The target is a DUF4286 domain-containing protein from Bacteroidota.

Target sequence: MVVYNVTISLDVSVAEDWLTWMRETHIPDVMATGHFRDSKICRVHGEEEGGVTYAIMYTAISQEDLDTYQEKHSPRLQQEHTEKFQGKFASFRTLLSVLQEFK

Starting minibinder sequence: DNKLELDLVARVKSPALEERIRSIIEEIAGESQNPKAVIRVIRHDVRQALTANGYDVSGAIKIGFPSDRRATMKVSVDGDVEIEVRLRLN

Computed backbone of the complex, before any changes:
Amino acid sequence: MVVYNVTISLDVSVAEDWLTWMRETHIPDVMATGHFRDSKICRVHGEEEGGVTYAIMYTAISQEDLDTYQEKHSPRLQQEHTEKFQGKFASFRTLLSVLQEFK
Amino acid sequence: DNKLELDLVARVKSPALEERIRSIIEEIAGESQNPKAVIRVIRHDVRQALTANGYDVSGAIKIGFPSDRRATMKVSVDGDVEIEVRLRLN
Repeated sequence: MVVYNVTISLDVSVAEDWLTWMRETHIPDVMATGHFRDSKICRVHGEEEGGVTYAIMYTAISQEDLDTYQEKHSPRLQQEHTEKFQGKFASFRTLLSVLQEFK
Repeated sequence: DNKLELDLVARVKSPALEERIRSIIEEIAGESQNPKAVIRVIRHDVRQALTANGYDVSGAIKIGFPSDRRATMKVSVDGDVEIEVRLRLN
């Protein structure tokens, strides 16, 4: 099981609007592609220094689903984000393999 | 040309970890023209990479914002890690 993780830092001036749009529009649109089982958005605690940092973790159904998402959907969805927030954020994407879950 | 310039000095005791940290920093700096946001993501991901490799970095990472177009990060862990990042938007 693969987690597609996005670490993103927003300038504080847009963070509230960004979170509203993420909750109401962008994350639902990503989920609607059908390639992810679930997602979680978390605020990264720590030093704020003019910005707010979040981690968004999407659990891909499979590696093949993630590959399809990256090829067919991700360019448009990333462009929509950039069009709204260009110049006000930075992000980094990592892939995580789930080795074990403990309950 | 509004290119984000990166000036990076990294010395990490493990050569493999040093190369990974350089790659993380260079990739993040290449994806945005906002030096303050970039340095915050770099701090987060470098902290995670160092912590995953057994370093205690609490209190060891310092960032600075000399201007709206400049950002810095410095990491120092007992001679084993010395990293300095300077970002400038021209």

All structures and binding outcomes here are computer predictions, not measurements.

## Mutant 1: R43A

The first parent is the starting design, which has no reliable placement on the target, so its contacts are unknown. Does R43A, in the binder's second helix, leave binding better or worse?

Prediction: Worse, so the parent stays. Alanine removes a long, positive side chain, but the mutant cannot be placed reliably either, and the reason is unclear.

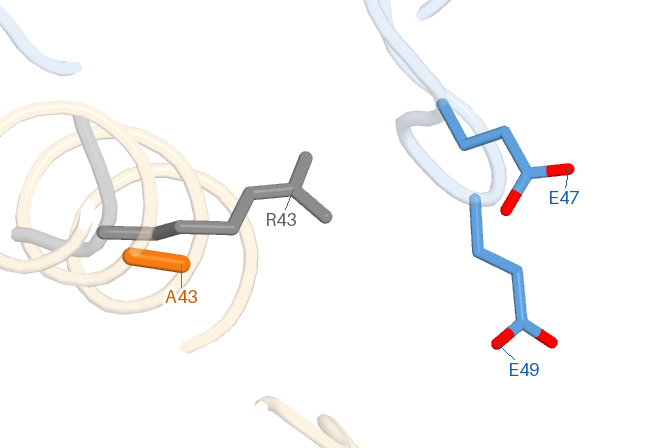
R43A with target Glu47 and Glu49, showing the old side chain in gray, the new one in orange and target residues in blue. Dashes in these pictures mark polar contacts in a single prediction; the text counts only contacts that most of the models share.

## Mutant 2: V41I and F65L

Binder Val41 lies in the second helix and Phe65 in a loop, neither with known contacts. Do V41I and F65L affect binding?

Prediction: They seem to: computed binding weakens, and both are dropped. The positions stay hydrophobic, and no dependable complex emerges to show which change matters.

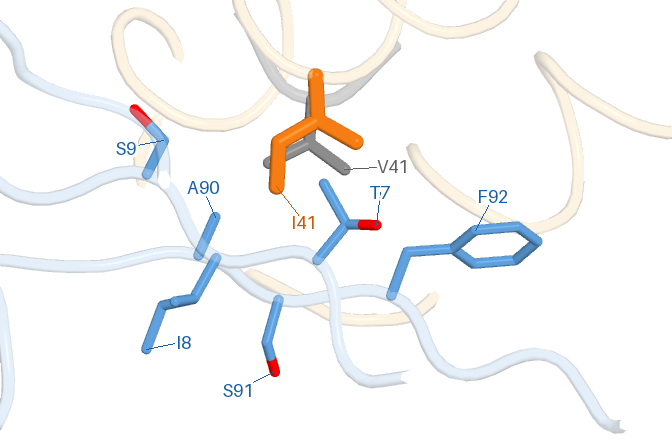
V41I with target Thr7 to Ser9 and Ala90 to Phe92.

## Mutant 3: I28M

Ile28 sits in the binder's first helix, its partners unknown. Does binding rise after I28M?

Prediction: No, it is expected to fall, and Ile28 stays. Methionine is more flexible than branched isoleucine, but the docking remains too uncertain to link that to the result.

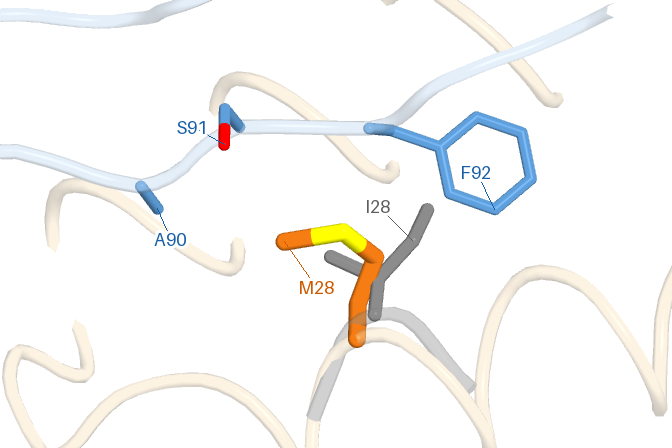
I28M with target Ala90, Ser91 and Phe92.

## Mutant 4: H44S and I63R

No contacts can be assigned to binder His44, in the second helix, or Ile63, in the second strand. Is binding better or worse after H44S and I63R?

Prediction: Worse, and neither is kept. One change removes a ring and the other adds a charge, but there is no trustworthy interface on which to judge either.

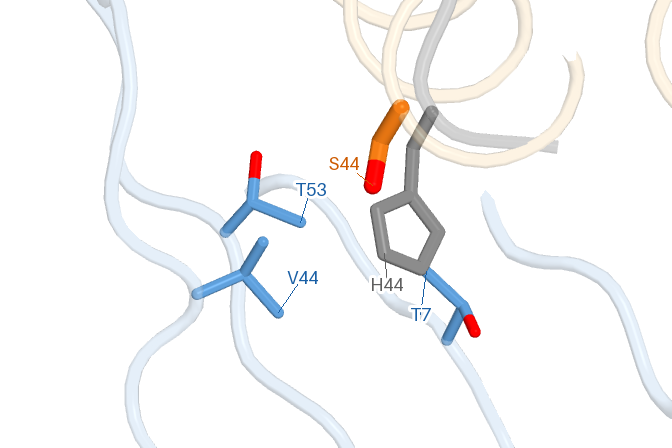
H44S with target Thr7, Val44 and Thr53.

## Mutant 5: A37I and R40K

Ala37 and Arg40 lie about a turn apart in the binder's second helix, without established partners. Do A37I and R40K alter binding?

Prediction: Apparently so: modelled binding weakens, and the parent stays. Isoleucine adds bulk and lysine preserves the positive charge, but the unsettled complex offers no explanation.

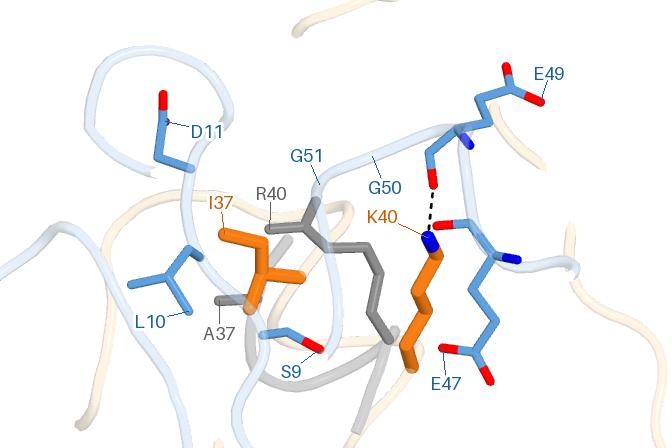
R40K and A37I with target Ser9 to Asp11, Glu47 and Glu49 to Gly51.

## Mutant 6: I28L and H44M

The binder's helical residues Ile28 and His44 still have no known contacts. Does binding rise with I28L and H44M?

Prediction: No, it falls in the model, and both are discarded. The new side chains are hydrophobic, but the binder finds no definite position, leaving the cause open.

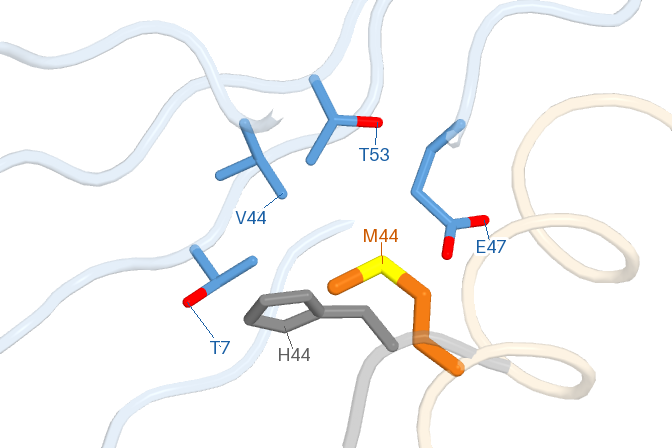
H44M with target Thr7, Val44, Glu47 and Thr53.

## Mutant 7: A37I

Binder Ala37, whose contacts are undetermined, now changes alone. Does A37I leave binding better or worse than the parent's?

Prediction: Worse, so Ala37 stays. The placement is again unreliable. Isoleucine generally suits a helix less well than alanine, which may contribute.

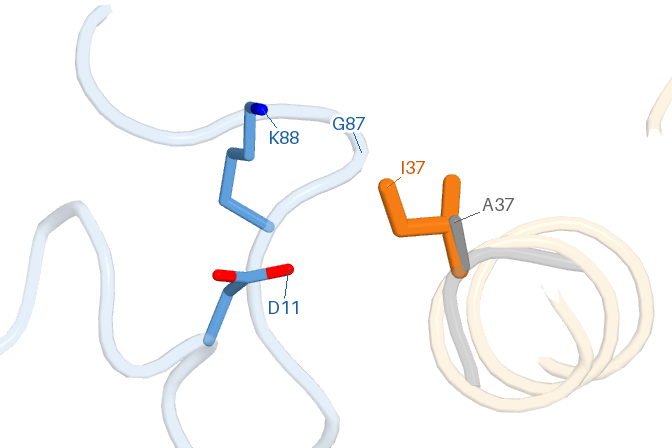
A37I with target Asp11, Gly87 and Lys88, the old binder laid onto the new pose.

## Mutant 8: D45M

Asp45 puts a negative charge on the binder's second helix and has no assignable partners. Does D45M affect binding?

Prediction: It seems to: predicted binding improves greatly, and this mutant becomes the parent. The binder now takes a definite position, with Met45 lying against target Thr7 and Phe92. A flexible, nonpolar side chain probably suits the threonine methyl group and aromatic ring on these strands better than a carboxylate, which is costly to bury.

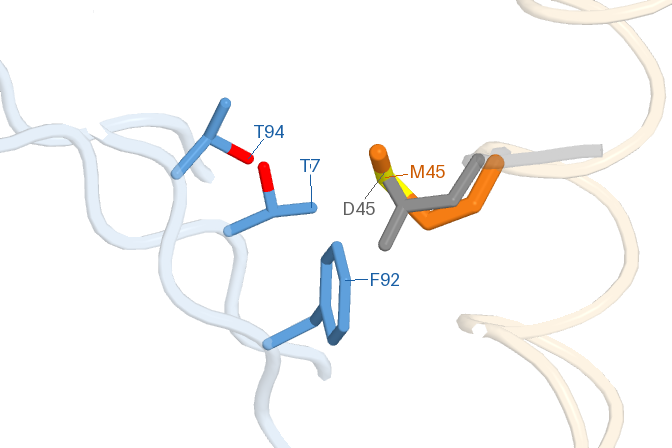
D45M with target Thr7, Phe92 and Thr94.

## Mutant 9: N34Y and R40Y

Binder loop residue Asn34 hydrogen-bonds to target Asp11 and the Gly87 backbone. Binder Arg40 forms a salt bridge with target Asp11, hydrogen-bonds to Ser9 and the Glu49 backbone, and rests on Gly51. Does binding rise after N34Y and R40Y?

Prediction: No, computed binding falls sharply, and the parent stays. Tyr34 still bonds to target Asp11 and lies against it, Gly87 and Lys88. Tyr40 keeps the bond to target Glu49 and touches Glu48, Glu49 and Gly51. Binder Ala37 gains contact with target Ser9 and binder Arg43 pairs with target Glu48, while binder Phe65 leaves target Glu49. Two bulky rings may fit this polar patch poorly, though their effects cannot be separated.

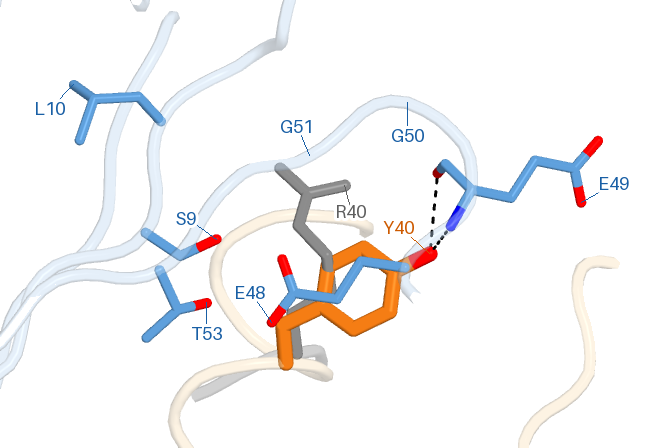
R40Y with target Ser9, Leu10, Glu48 to Gly51 and Thr53.

## Mutant 10: V38A and I63V

Val38, in the binder's second helix, sits against target Ala90, and binder Ile63 against target Glu49. Do V38A and I63V leave binding better or worse?

Prediction: Better, and both join D45M in the parent. Ala38 only grazes target Ala90, Val63 has no lasting target contact, and binder Gln33 gains a hydrogen bond to target Gln86. Smaller side chains may let the binder settle more comfortably, but neither change can be credited alone.

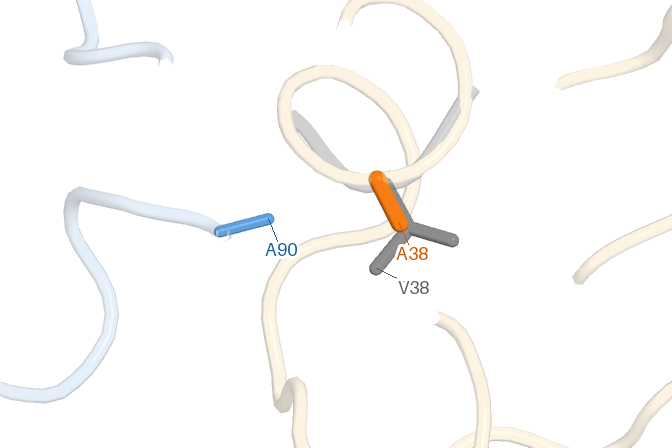
V38A with target Ala90.

## Mutant 11: I28A and R40L

Binder Ile28 rests on target Phe92. Binder Arg40 bonds to target Ser9, Asp11 and the Glu49 backbone, and touches Glu48 and Gly51. Do I28A and R40L affect binding?

Prediction: They appear to: modelled binding weakens greatly, and both are dropped. Ala28 just brushes target Ser91 and Phe92, while Leu40 lies along target Glu49 to Gly51 without polar bonds. Binder Asn34 loses its bond to target Asp11, although binder Val41 gains contact with target Ile8. Loosening two parts of the interface together may be the cost, but the pair does not show that either old residue is essential.

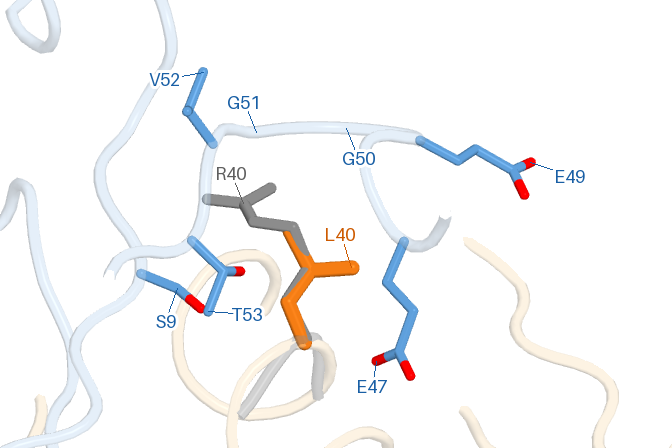
R40L with target Ser9, Glu47 and Glu49 to Thr53.

## Mutant 12: S32A and R43A

Binder loop residue Ser32 lightly touches target Phe89 and Ala90, and binder Arg43 hydrogen-bonds to the backbone of target Glu47. Does binding rise after S32A and R43A?

Prediction: No, it is expected to fall, so the parent stays. Ala32 skims target Ala90, and Ala43 makes no consistent contact. The lost backbone bond may matter, and R43A alone also fares worse in the starting design, but S32A could contribute.

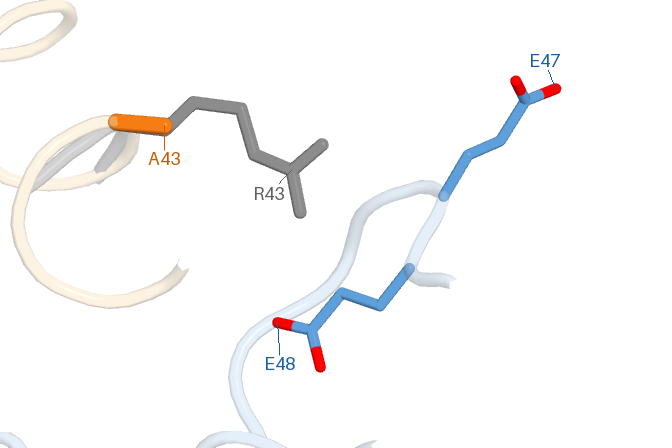
R43A with target Glu47 and Glu48.

## Mutant 13: E27W and R40Y

Glu27, in the binder's first helix, leans on target Phe92, while binder Arg40 links target Ser9, Asp11 and the Glu49 backbone. Is binding better or worse with E27W and R40Y?

Prediction: Worse, and neither is kept. Trp27 still meets target Phe92. Tyr40 bonds to the backbones of target Glu49 and Gly51 and lies against Gly50 and Gly51. Binder Val41 gains target Ile8, but binder Gln33, Arg43 and Phe65 lose their contacts with target Gln86, Glu47 and Glu49, respectively. Accommodating the large rings may shift the binder at those contacts' expense.

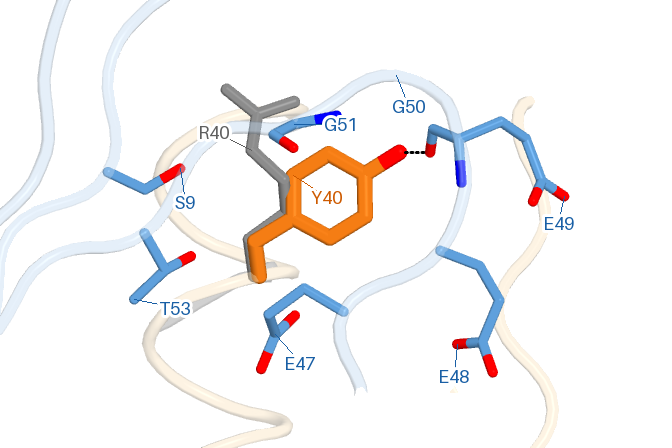
R40Y with target Ser9, Glu47 to Gly51 and Thr53.

## Mutant 14: D1S and I28T

Asp1, at the binder's N-terminus, has no persistent target contact, and binder Ile28 rests on target Phe92. Do D1S and I28T affect binding?

Prediction: They seem to: computed binding improves, and both enter the parent. Ser1 also lacks a steady partner, and Thr28 only grazes target Ala90, Ser91 and Phe92. Binder Val41 gains contact with target Ile8, but that also happens in mutants 11 and 13, so the contacts do not readily explain the gain. Either threonine's size and polarity or the removal of Asp1's charge could help.

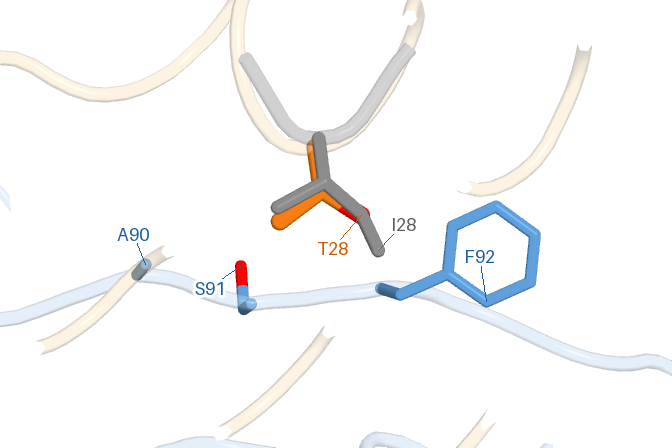
I28T with target Ala90, Ser91 and Phe92.

## Mutant 15: I24M and S32W

Ile24, in the binder's first helix, contacts target Phe92. Binder Ser32 now hydrogen-bonds to the backbone of target Phe89 and sits against Ala90. Does binding rise after I24M and S32W?

Prediction: No, modelled binding falls steeply, and the parent stays. The binder can no longer be placed reliably, so its new contacts are unknown. Tryptophan may be too large for a spot where serine reaches the target backbone, although I24M may share the blame.

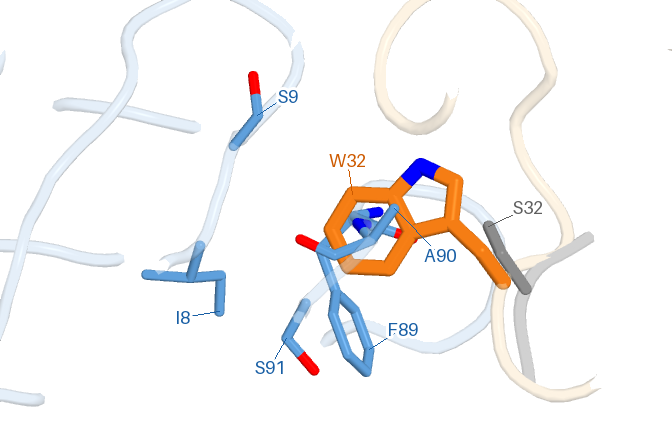
S32W with target Ile8, Ser9 and Phe89 to Ser91, the mutant laid onto the parent's pose.

## Mutant 16: A38Q and H44Y

Binder Ala38 makes slight contact with target Ala90, and binder His44 lies against target Val44. Do A38Q and H44Y leave binding better or worse?

Prediction: Worse, and both are discarded. Gln38 meets target Ala90 more fully, and Tyr44 reaches target Thr7 as well as Val44. However, binder Gln33, Ala37 and Val41 lose their contacts with target Gln86, Ser9 and Ile8, respectively. The added bulk may prop the second helix away from the target's strands.

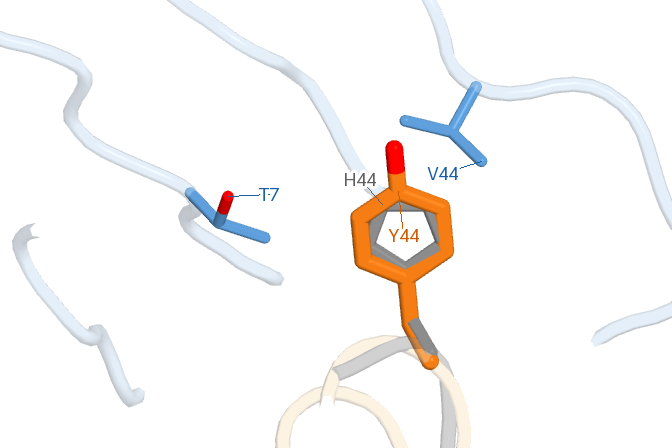
H44Y with target Thr7 and Val44.

## Mutant 17: R40L

Binder Arg40 hydrogen-bonds to target Ser9 and the Leu10 and Glu49 backbones, forms a salt bridge with Asp11 and touches Gly51. Does R40L alone affect binding?

Prediction: It doesn't appear to. Computed binding is about equal, and the parent keeps Arg40. Leu40 lies against target Ser9, Gly50 and Gly51. Binder Val41 gains target Thr7, and binder Arg43 rests on target Glu47 and bonds to the Glu49 backbone. Binder Gln33, Asn34 and Phe65 lose their contacts with target Gln86, Asp11 and Glu49, respectively. The new contacts may offset the lost ones, which suggests that mutant 11 suffers from I28A, the combination or its different parent.

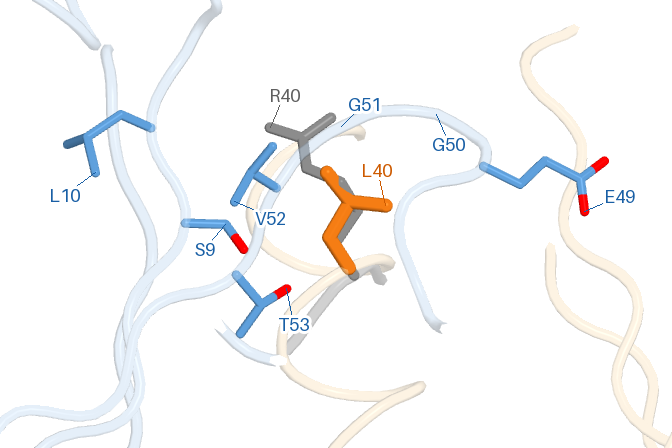
R40L with target Ser9, Leu10 and Glu49 to Thr53.

## The final design and its interface

The best design overall is mutant 14, which carries D1S, I28T, V38A, D45M and I63V. It is predicted to bind far better than the start, through a confidently modelled interface.

Final sequence: SNKLELDLVARVKSPALEERIRSIIEETAGESQNPKAAIRVIRHMVRQALTANGYDVSGAIKVGFPSDRRATMKVSVDGDVEIEVRLRLN

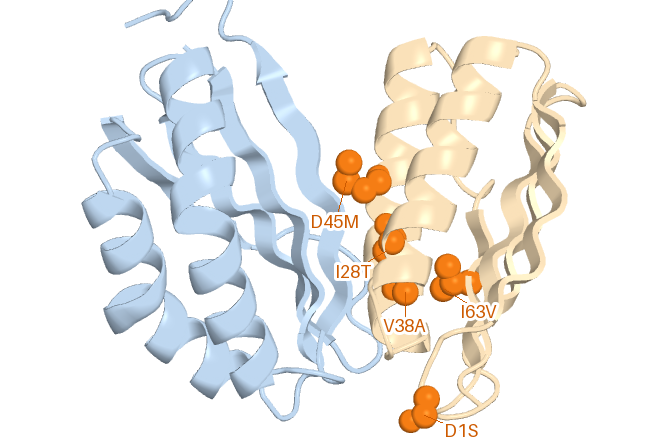
The whole final complex, with the target pale blue, the binder pale orange and side chains that differ from the start as orange spheres.

The predictions favor a binder that covers the target's strands at Thr7 to Ser9 and Phe89 to Phe92 with mostly nonpolar side chains. The clearest preference is for methionine over aspartate at binder position 45. Binder Ile24 and Glu27 join it around target Phe92, while compact Ala37 and Val41 span both strands and binder His44 meets target Val44. Small side chains at binder positions 38 and 63 are favored as a pair, as are Ser1 and Thr28.

Around this core, the favored design uses polar side chains: binder Ser32 bonds to the backbone of target Phe89, Gln33 to target Gln86, Asn34 to target Asp11 and Gly87, and Arg43 to the backbone of target Glu47. Binder position 40 accepts arginine or leucine in the final design, so its salt bridge appears dispensable.

The predictions argue against alanine at binder position 43 and, in the starting design, isoleucine at 37 or methionine at 28. They also disfavor every mutant with a new large aromatic at binder position 27, 32, 34, 40 or 44, although each of those comes with a second change.